# Designing a minibinder for a DUF3788 family protein

Target, a DUF3788 family protein from an Oscillospiraceae bacterium: MKEQVNILLSKEALFMWNKLTDAIDSLYDVDRIWNKGFGAWKIEYKYRRGGKTLCTFYAKENAANLLITYGKAEREKFEKIKGSVSKQLQDIYDRTETLHDGKWLWIPLDNETSVEDVIEMLKIKRRPNRKVS

Starting binder: DEDEFETAEDLQDNFGPKGEKRFKRIYKRLEKEIGKGLTKKQIDDLALFFQFQGVDASEFLKEIKKAKNGKEAKKVVKKFYKKAKKLNSEDENQ

Every structure and outcome here is a computed prediction, with no measured affinity behind it.

## Helices 1 and 3

Problem: In helix 3, binder D44 touches target L99 and H100 and hydrogen-bonds to the H100 backbone, while binder A47 rests against that leucine. Is D44→S with A47→P predicted to bind more strongly, more weakly or the same?

Solution: Much more weakly. The model cannot place the binder reliably. Proline may disrupt the helix and serine may miss the hydrogen bond, but this round cannot separate the two.

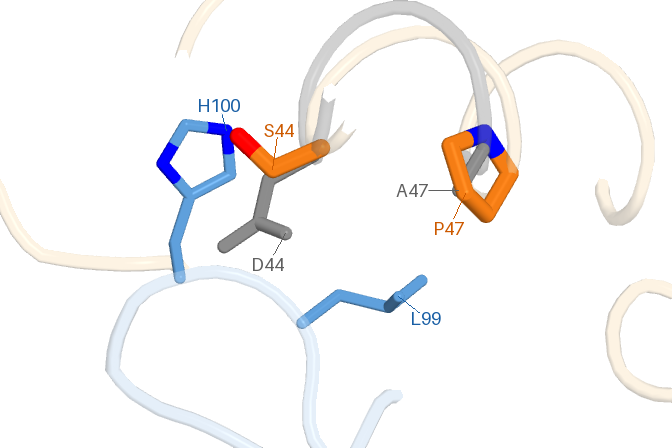
D44→S and A47→P beside target L99 and H100, with old side chains gray, new ones orange and target residues blue. These views use one predicted model apiece and draw its polar contacts as dashes; only those that persist from model to model count as bonds in the text.

Problem: Binder E9, in helix 1, forms a salt bridge with target R48 and touches K52 and T53. Binder loop residue E6 has no steady contact. Do E6→D and E9→D change the predicted hold?

Solution: Not really. The shorter D9 gives up those contacts and sits near target E74, a like charge, so the R48 bridge seems dispensable. The starting binder remains the working design.

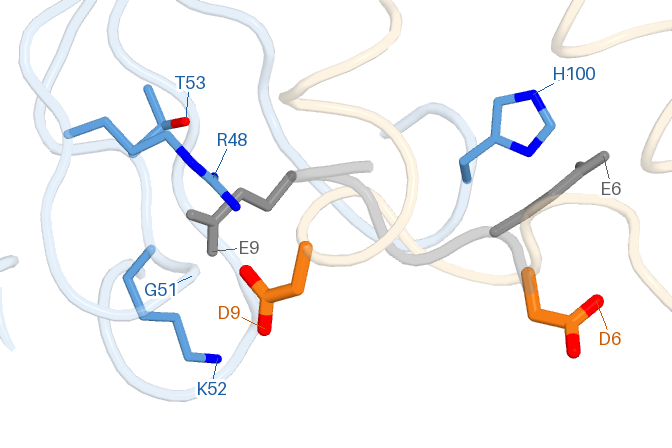
E9→D and E6→D with target R48, K52, T53 and H100.

Problem: Binder F15, in a loop, grazes target W104. Binder L48, in helix 3, lies against target L99, H100 and W104. Is predicted binding better after F15→M and L48→Q?

Solution: No, it is worse. M15 reaches target L67 and W104, but Q48 keeps only W104. A polar amide probably suits this greasy patch poorly, though methionine may share the blame.

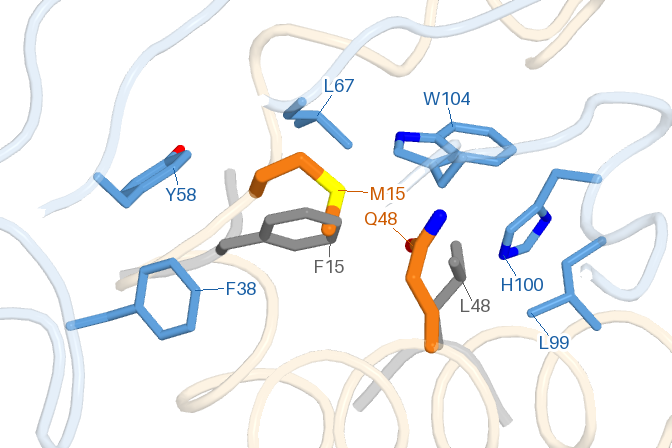
F15→M and L48→Q with target F38, L67, L99, H100 and W104.

Problem: Binder E9 still pairs with target R48, and binder L48 still covers target L99, H100 and W104. Do E9→D and L48→I give a stronger, weaker or unchanged binder in the model?

Solution: A stronger one, which becomes the working design. I48 keeps all three partners, and the pose shifts. D9 pairs with target K125 despite nearby E74, and binder E6 and A8 gain backbone hydrogen bonds with target H100. Branched isoleucine may seat the binder better, though neither mutation is tested alone.

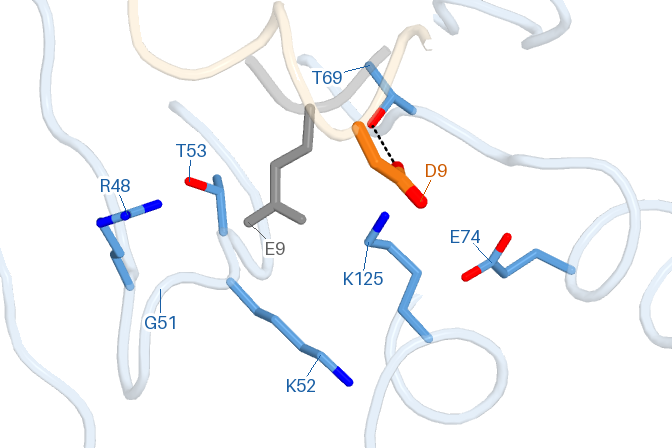
E9→D with target R48, T53, E74 and K125.

## Loops and nearby helix positions

Problem: Binder loop residue G16 brushes target F38, and D91, in the binder's tail, pairs with target K60. Does the modelled hold differ with G16→N and D91→E?

Solution: Yes, it weakens greatly. N16 meets F38 and E91 keeps the salt bridge, but the pose moves and binder E6 and A8 lose their bonds to target H100. That displacement may be the cost.

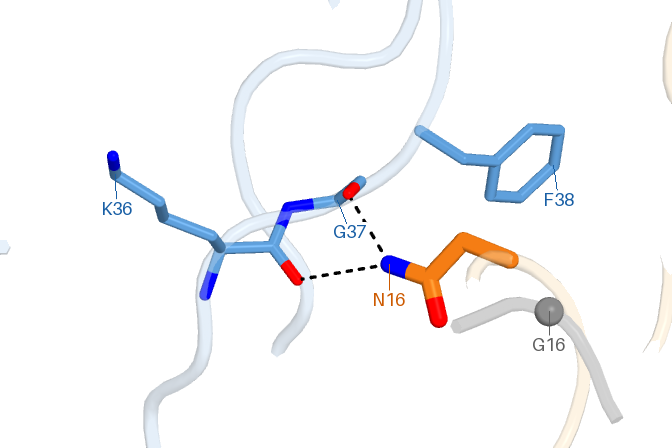
G16→N with target K36, G37 and F38.

Problem: Binder V55, in a loop, has no steady contact, and binder N88, in helix 5, touches target A40. Do V55→I and N88→Q improve predicted binding?

Solution: No, it is about the same, and neither is kept. I55 stays clear of the target and Q88 only skims target G39 and A40, suggesting that these positions contribute little.

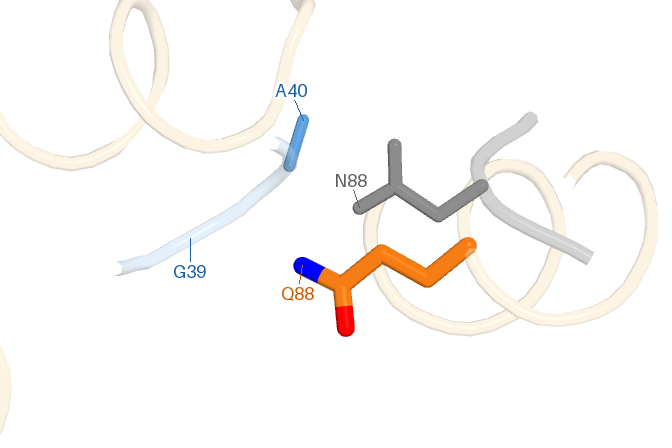
N88→Q with target G39 and A40.

Problem: Binder E6 has a backbone hydrogen bond with target H100, and binder G16 brushes target F38. Is the E6→L, G16→N variant computed to be stronger, weaker or unchanged?

Solution: Far weaker. N16 meets F38, but L6 has no steady contact, and binder A8 and Q12 lose target G102 and T69 respectively. Helix 1 appears to loosen, and either mutation could be responsible.

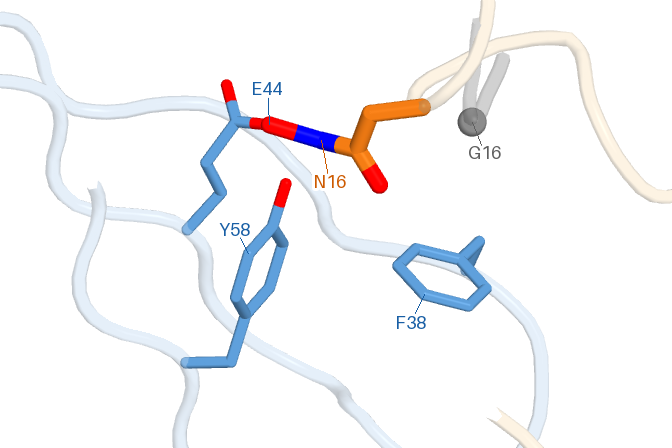
G16→N with target F38, E44 and Y58.

Problem: Binder Q12, in helix 1, touches target T53 and W104 and hydrogen-bonds with T69 and K46. If Q12→A comes with E6→L, at the residue bonded to target H100, does the predicted hold change?

Solution: Yes, it drops sharply. L6 and A12 make only glancing contacts. E6→L has now featured in two large losses, which casts suspicion on leucine there without proving the case.

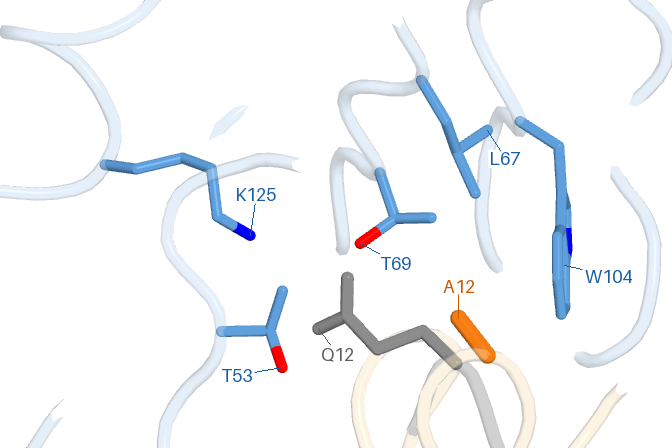
Q12→A with target T53, T69, W104 and K125.

## Around target F38

Problem: Binder Q53, in helix 3, skims target G39 and A40, while binder loop residue E4 has no steady contact. Is modelled binding better after E4→D and Q53→F?

Solution: Better, yes, and both join the working design. F53 lies against target F38 and G39, and binder F15, E20 and F49 also close in on F38. Since D4 stays clear of the target, this aromatic cluster is the likelier cause.

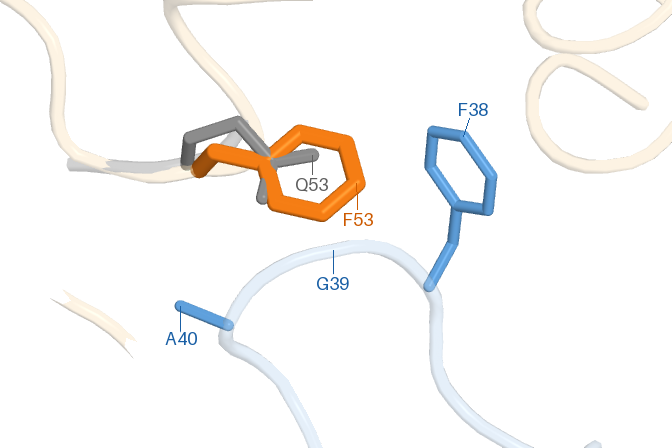
Q53→F with target F38, G39 and A40.

Problem: Binder G16 still brushes target F38, and binder N88 touches target A40. Are G16→N and N88→Q predicted to strengthen binding, weaken it or leave it alone?

Solution: They weaken it. N16 only grazes target G37 and F38, and Q88 slips off A40. The asparagine may cost the loop glycine's flexibility while gaining no hydrogen bond.

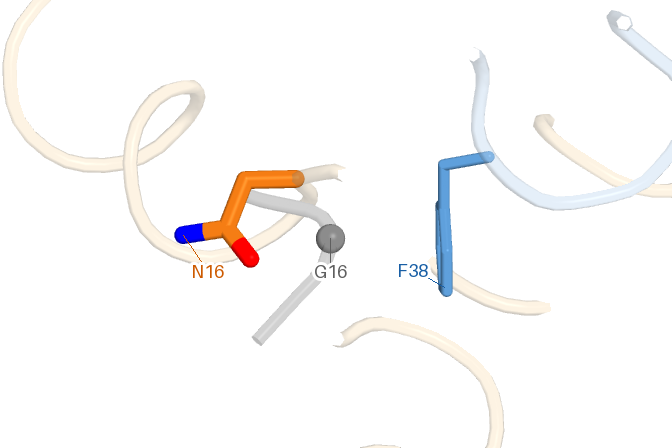
G16→N beside target F38.

Problem: Binder F49, in helix 3, rests against target F38, which binder G16 brushes. Do G16→N and F49→Y alter the computed hold?

Solution: Yes, it improves, and both enter the working design. Y49 stays on F38, while N16 touches that ring and hydrogen-bonds to target E44 and the K36 backbone. Asparagine seems to pay off only when its amide finds partners. Tyrosine may help position it, though the contacts do not show how.

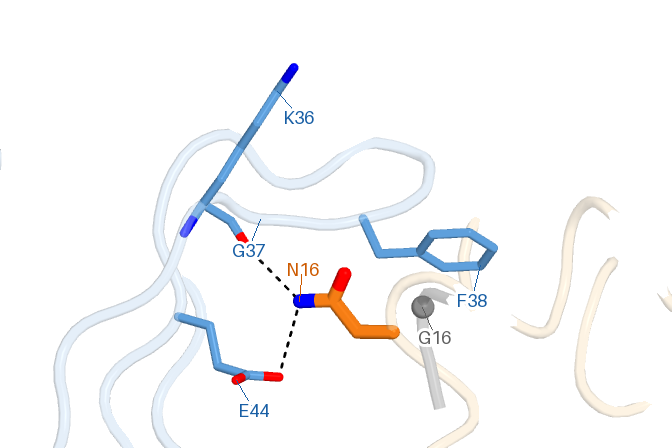
G16→N with target K36, G37, F38 and E44.

## The face against target W104

Problem: Binder A8, in helix 1, nestles against target G102 and W104 and shares a backbone hydrogen bond with H100. Binder loop residue F5 has no steady contact. Do F5→Y and A8→N give better predicted binding?

Solution: No, worse. Y5 remains away from the target, and N8 only skims target T69, H100 and D101. The close backbone approach probably needs a small side chain.

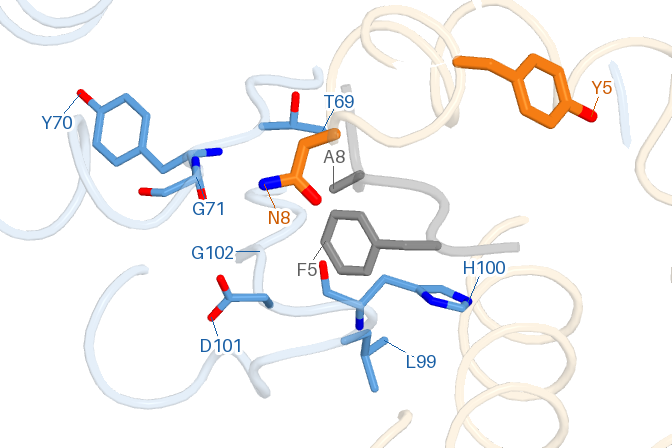
A8→N and F5→Y with target T69, H100, D101 and G102.

Problem: Binder Q12 touches target T53, T69 and W104, while binder loop residue E33 has no steady contact. Does the model class Q12→A with E33→D as stronger, weaker or unchanged?

Solution: About unchanged, and neither is kept. A12 loses the hydrogen bond to T69 but still touches it and W104, and keeps its backbone bond with target K46. Glutamine looks dispensable here, which points further toward E6→L in the earlier loss.

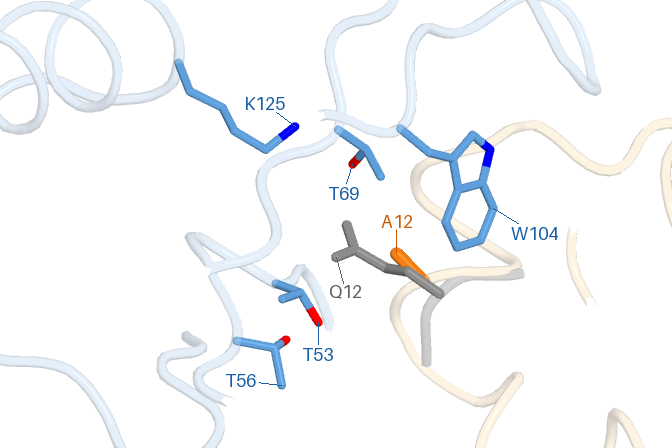
Q12→A with target T53, T69 and W104.

Problem: In helix 3, binder F52 sits among target F38, Y58, W104 and W106, and binder I48 touches target L99 and W104. Is the predicted hold any different with I48→L and F52→V?

Solution: Yes, much weaker. L48 keeps both partners and adds target H100, but V52 loses Y58 and W104, and the pose shifts. Valine is probably too small for this aromatic pocket, though undoing L48→I may also hurt.

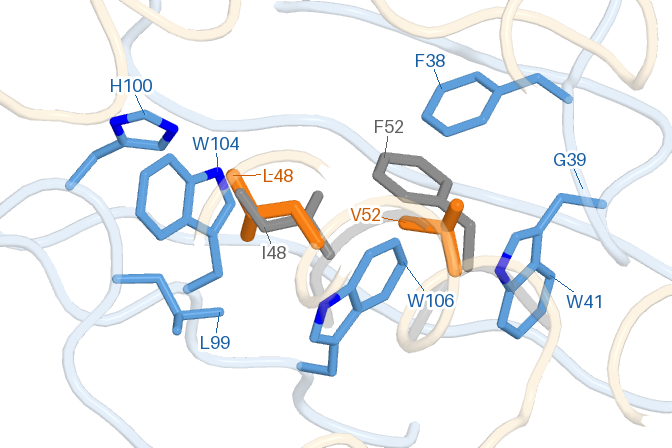
F52→V and I48→L with target F38, L99, W104 and W106.

## The interface rim and its anchors

Problem: Binder F15 now lies against target F38, and E92, in the binder's tail, has no steady contact. Is computed binding better after F15→M and E92→L?

Solution: It is worse. M15 still touches F38 and L92 stays clear, but binder A8 and Q12 lose some contacts. Both rounds with F15→M fare worse, hinting that a rigid ring supports this region better.

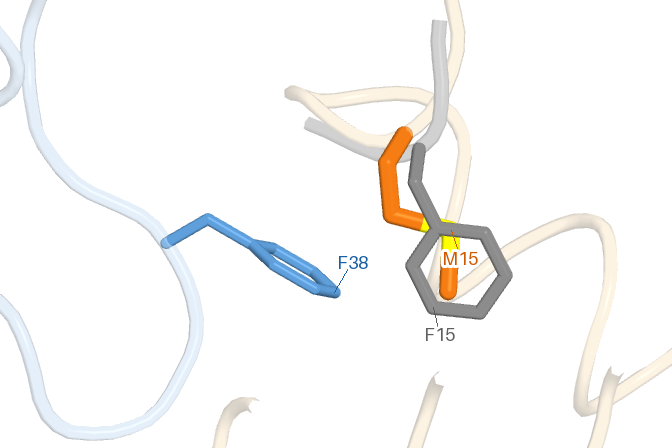
F15→M beside target F38.

Problem: Binder D91 now only grazes target K60 and E61, and binder L87, in helix 5, has no steady contact. Should L87→I with D91→E be sorted as a predicted gain, loss or no change?

Solution: No change, so the working design stands. I87 stays clear, and the longer E91 forms a salt bridge with K60. An exposed charge pair on a flexible tail probably adds little.

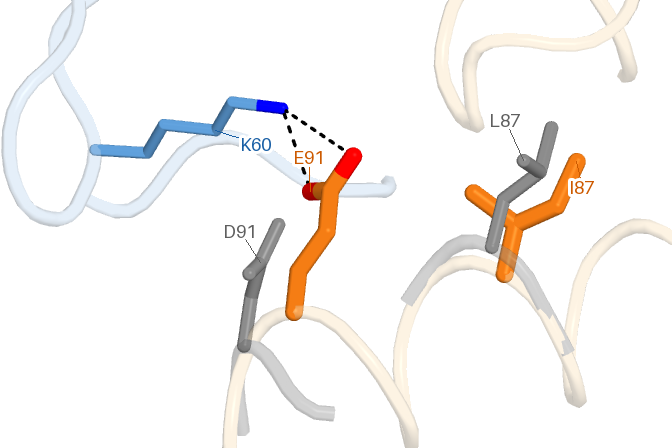
D91→E and L87→I with target K60.

Problem: Binder D9 pairs with target K125 and hydrogen-bonds to T69, while binder D44 bonds to the backbone of target H100. Do D9→Q and D44→L change the modelled hold?

Solution: Yes, it weakens greatly. Q9 trades its partners for the backbone of target T53. L44 still touches target L99 and H100, but its side chain cannot hydrogen-bond. Losing either acidic anchor could explain the drop.

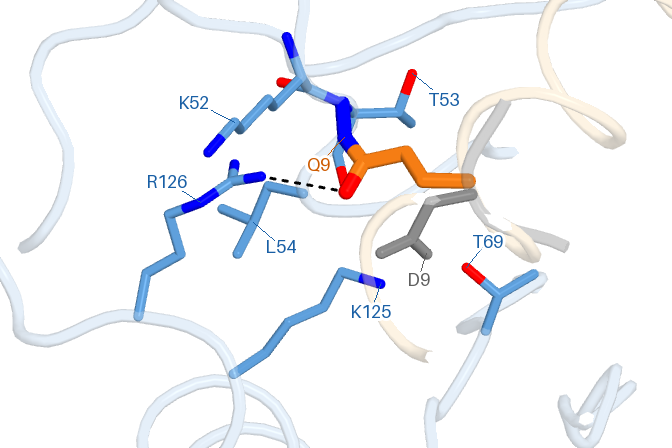
D9→Q with target T53, T69 and K125.

Problem: Binder L11, in helix 1, lies against target H100 and W104, and binder N16 bonds to target K36 and E44. Is predicted binding better after L11→S and N16→M?

Solution: No, far worse. S11 has no steady contact, M16 moves to target L67 and W104, and binder A8 loses its partners as the pose shifts. Removing a hydrophobic contact and two hydrogen bonds together probably unseats helix 1.

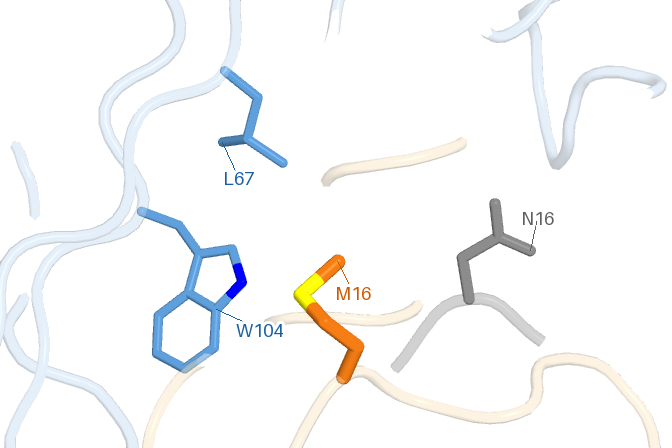
N16→M with target L67 and W104, the old binder laid onto the new pose.

## What this target wants

The best design carries E4→D, E9→D, G16→N, L48→I, F49→Y and Q53→F, and is predicted to bind far better than the start.

Final binder: DEDDFETADDLQDNFNPKGEKRFKRIYKRLEKEIGKGLTKKQIDDLAIYFQFFGVDASEFLKEIKKAKNGKEAKKVVKKFYKKAKKLNSEDENQ

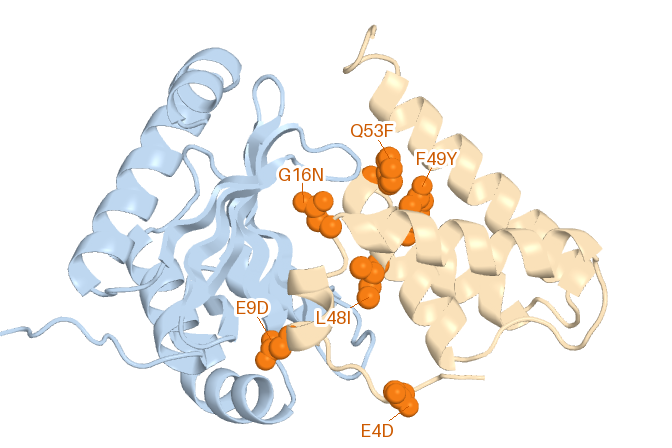
The final complex, target pale blue and binder pale orange, with side chains that differ from the start as orange spheres.

The predictions favor hydrophobic cover for target L99, H100 and W104, supplied by binder L11 and I48, with a small A8 letting the backbones meet. They favor a large ring at binder position 52 for the pocket of target F38, Y58, W104 and W106, and aromatic F15, Y49 and F53 around target F38 and G39.

The favored polar anchors are binder D44 against target H100, D9 against target K125 and T69, and N16 against target K36 and E44. That asparagine is predicted to help only in the company of Y49. Binder positions 12, 55, 87 and 91 tolerate some change.

Because the mutations come in pairs, the warnings are inferences. The predictions argue against proline within helix 3, polar residues at binder positions 11 and 48, a larger residue at 8, a smaller one at 52, leucine at 6, methionine at 15, and removing the acids at 9 and 44.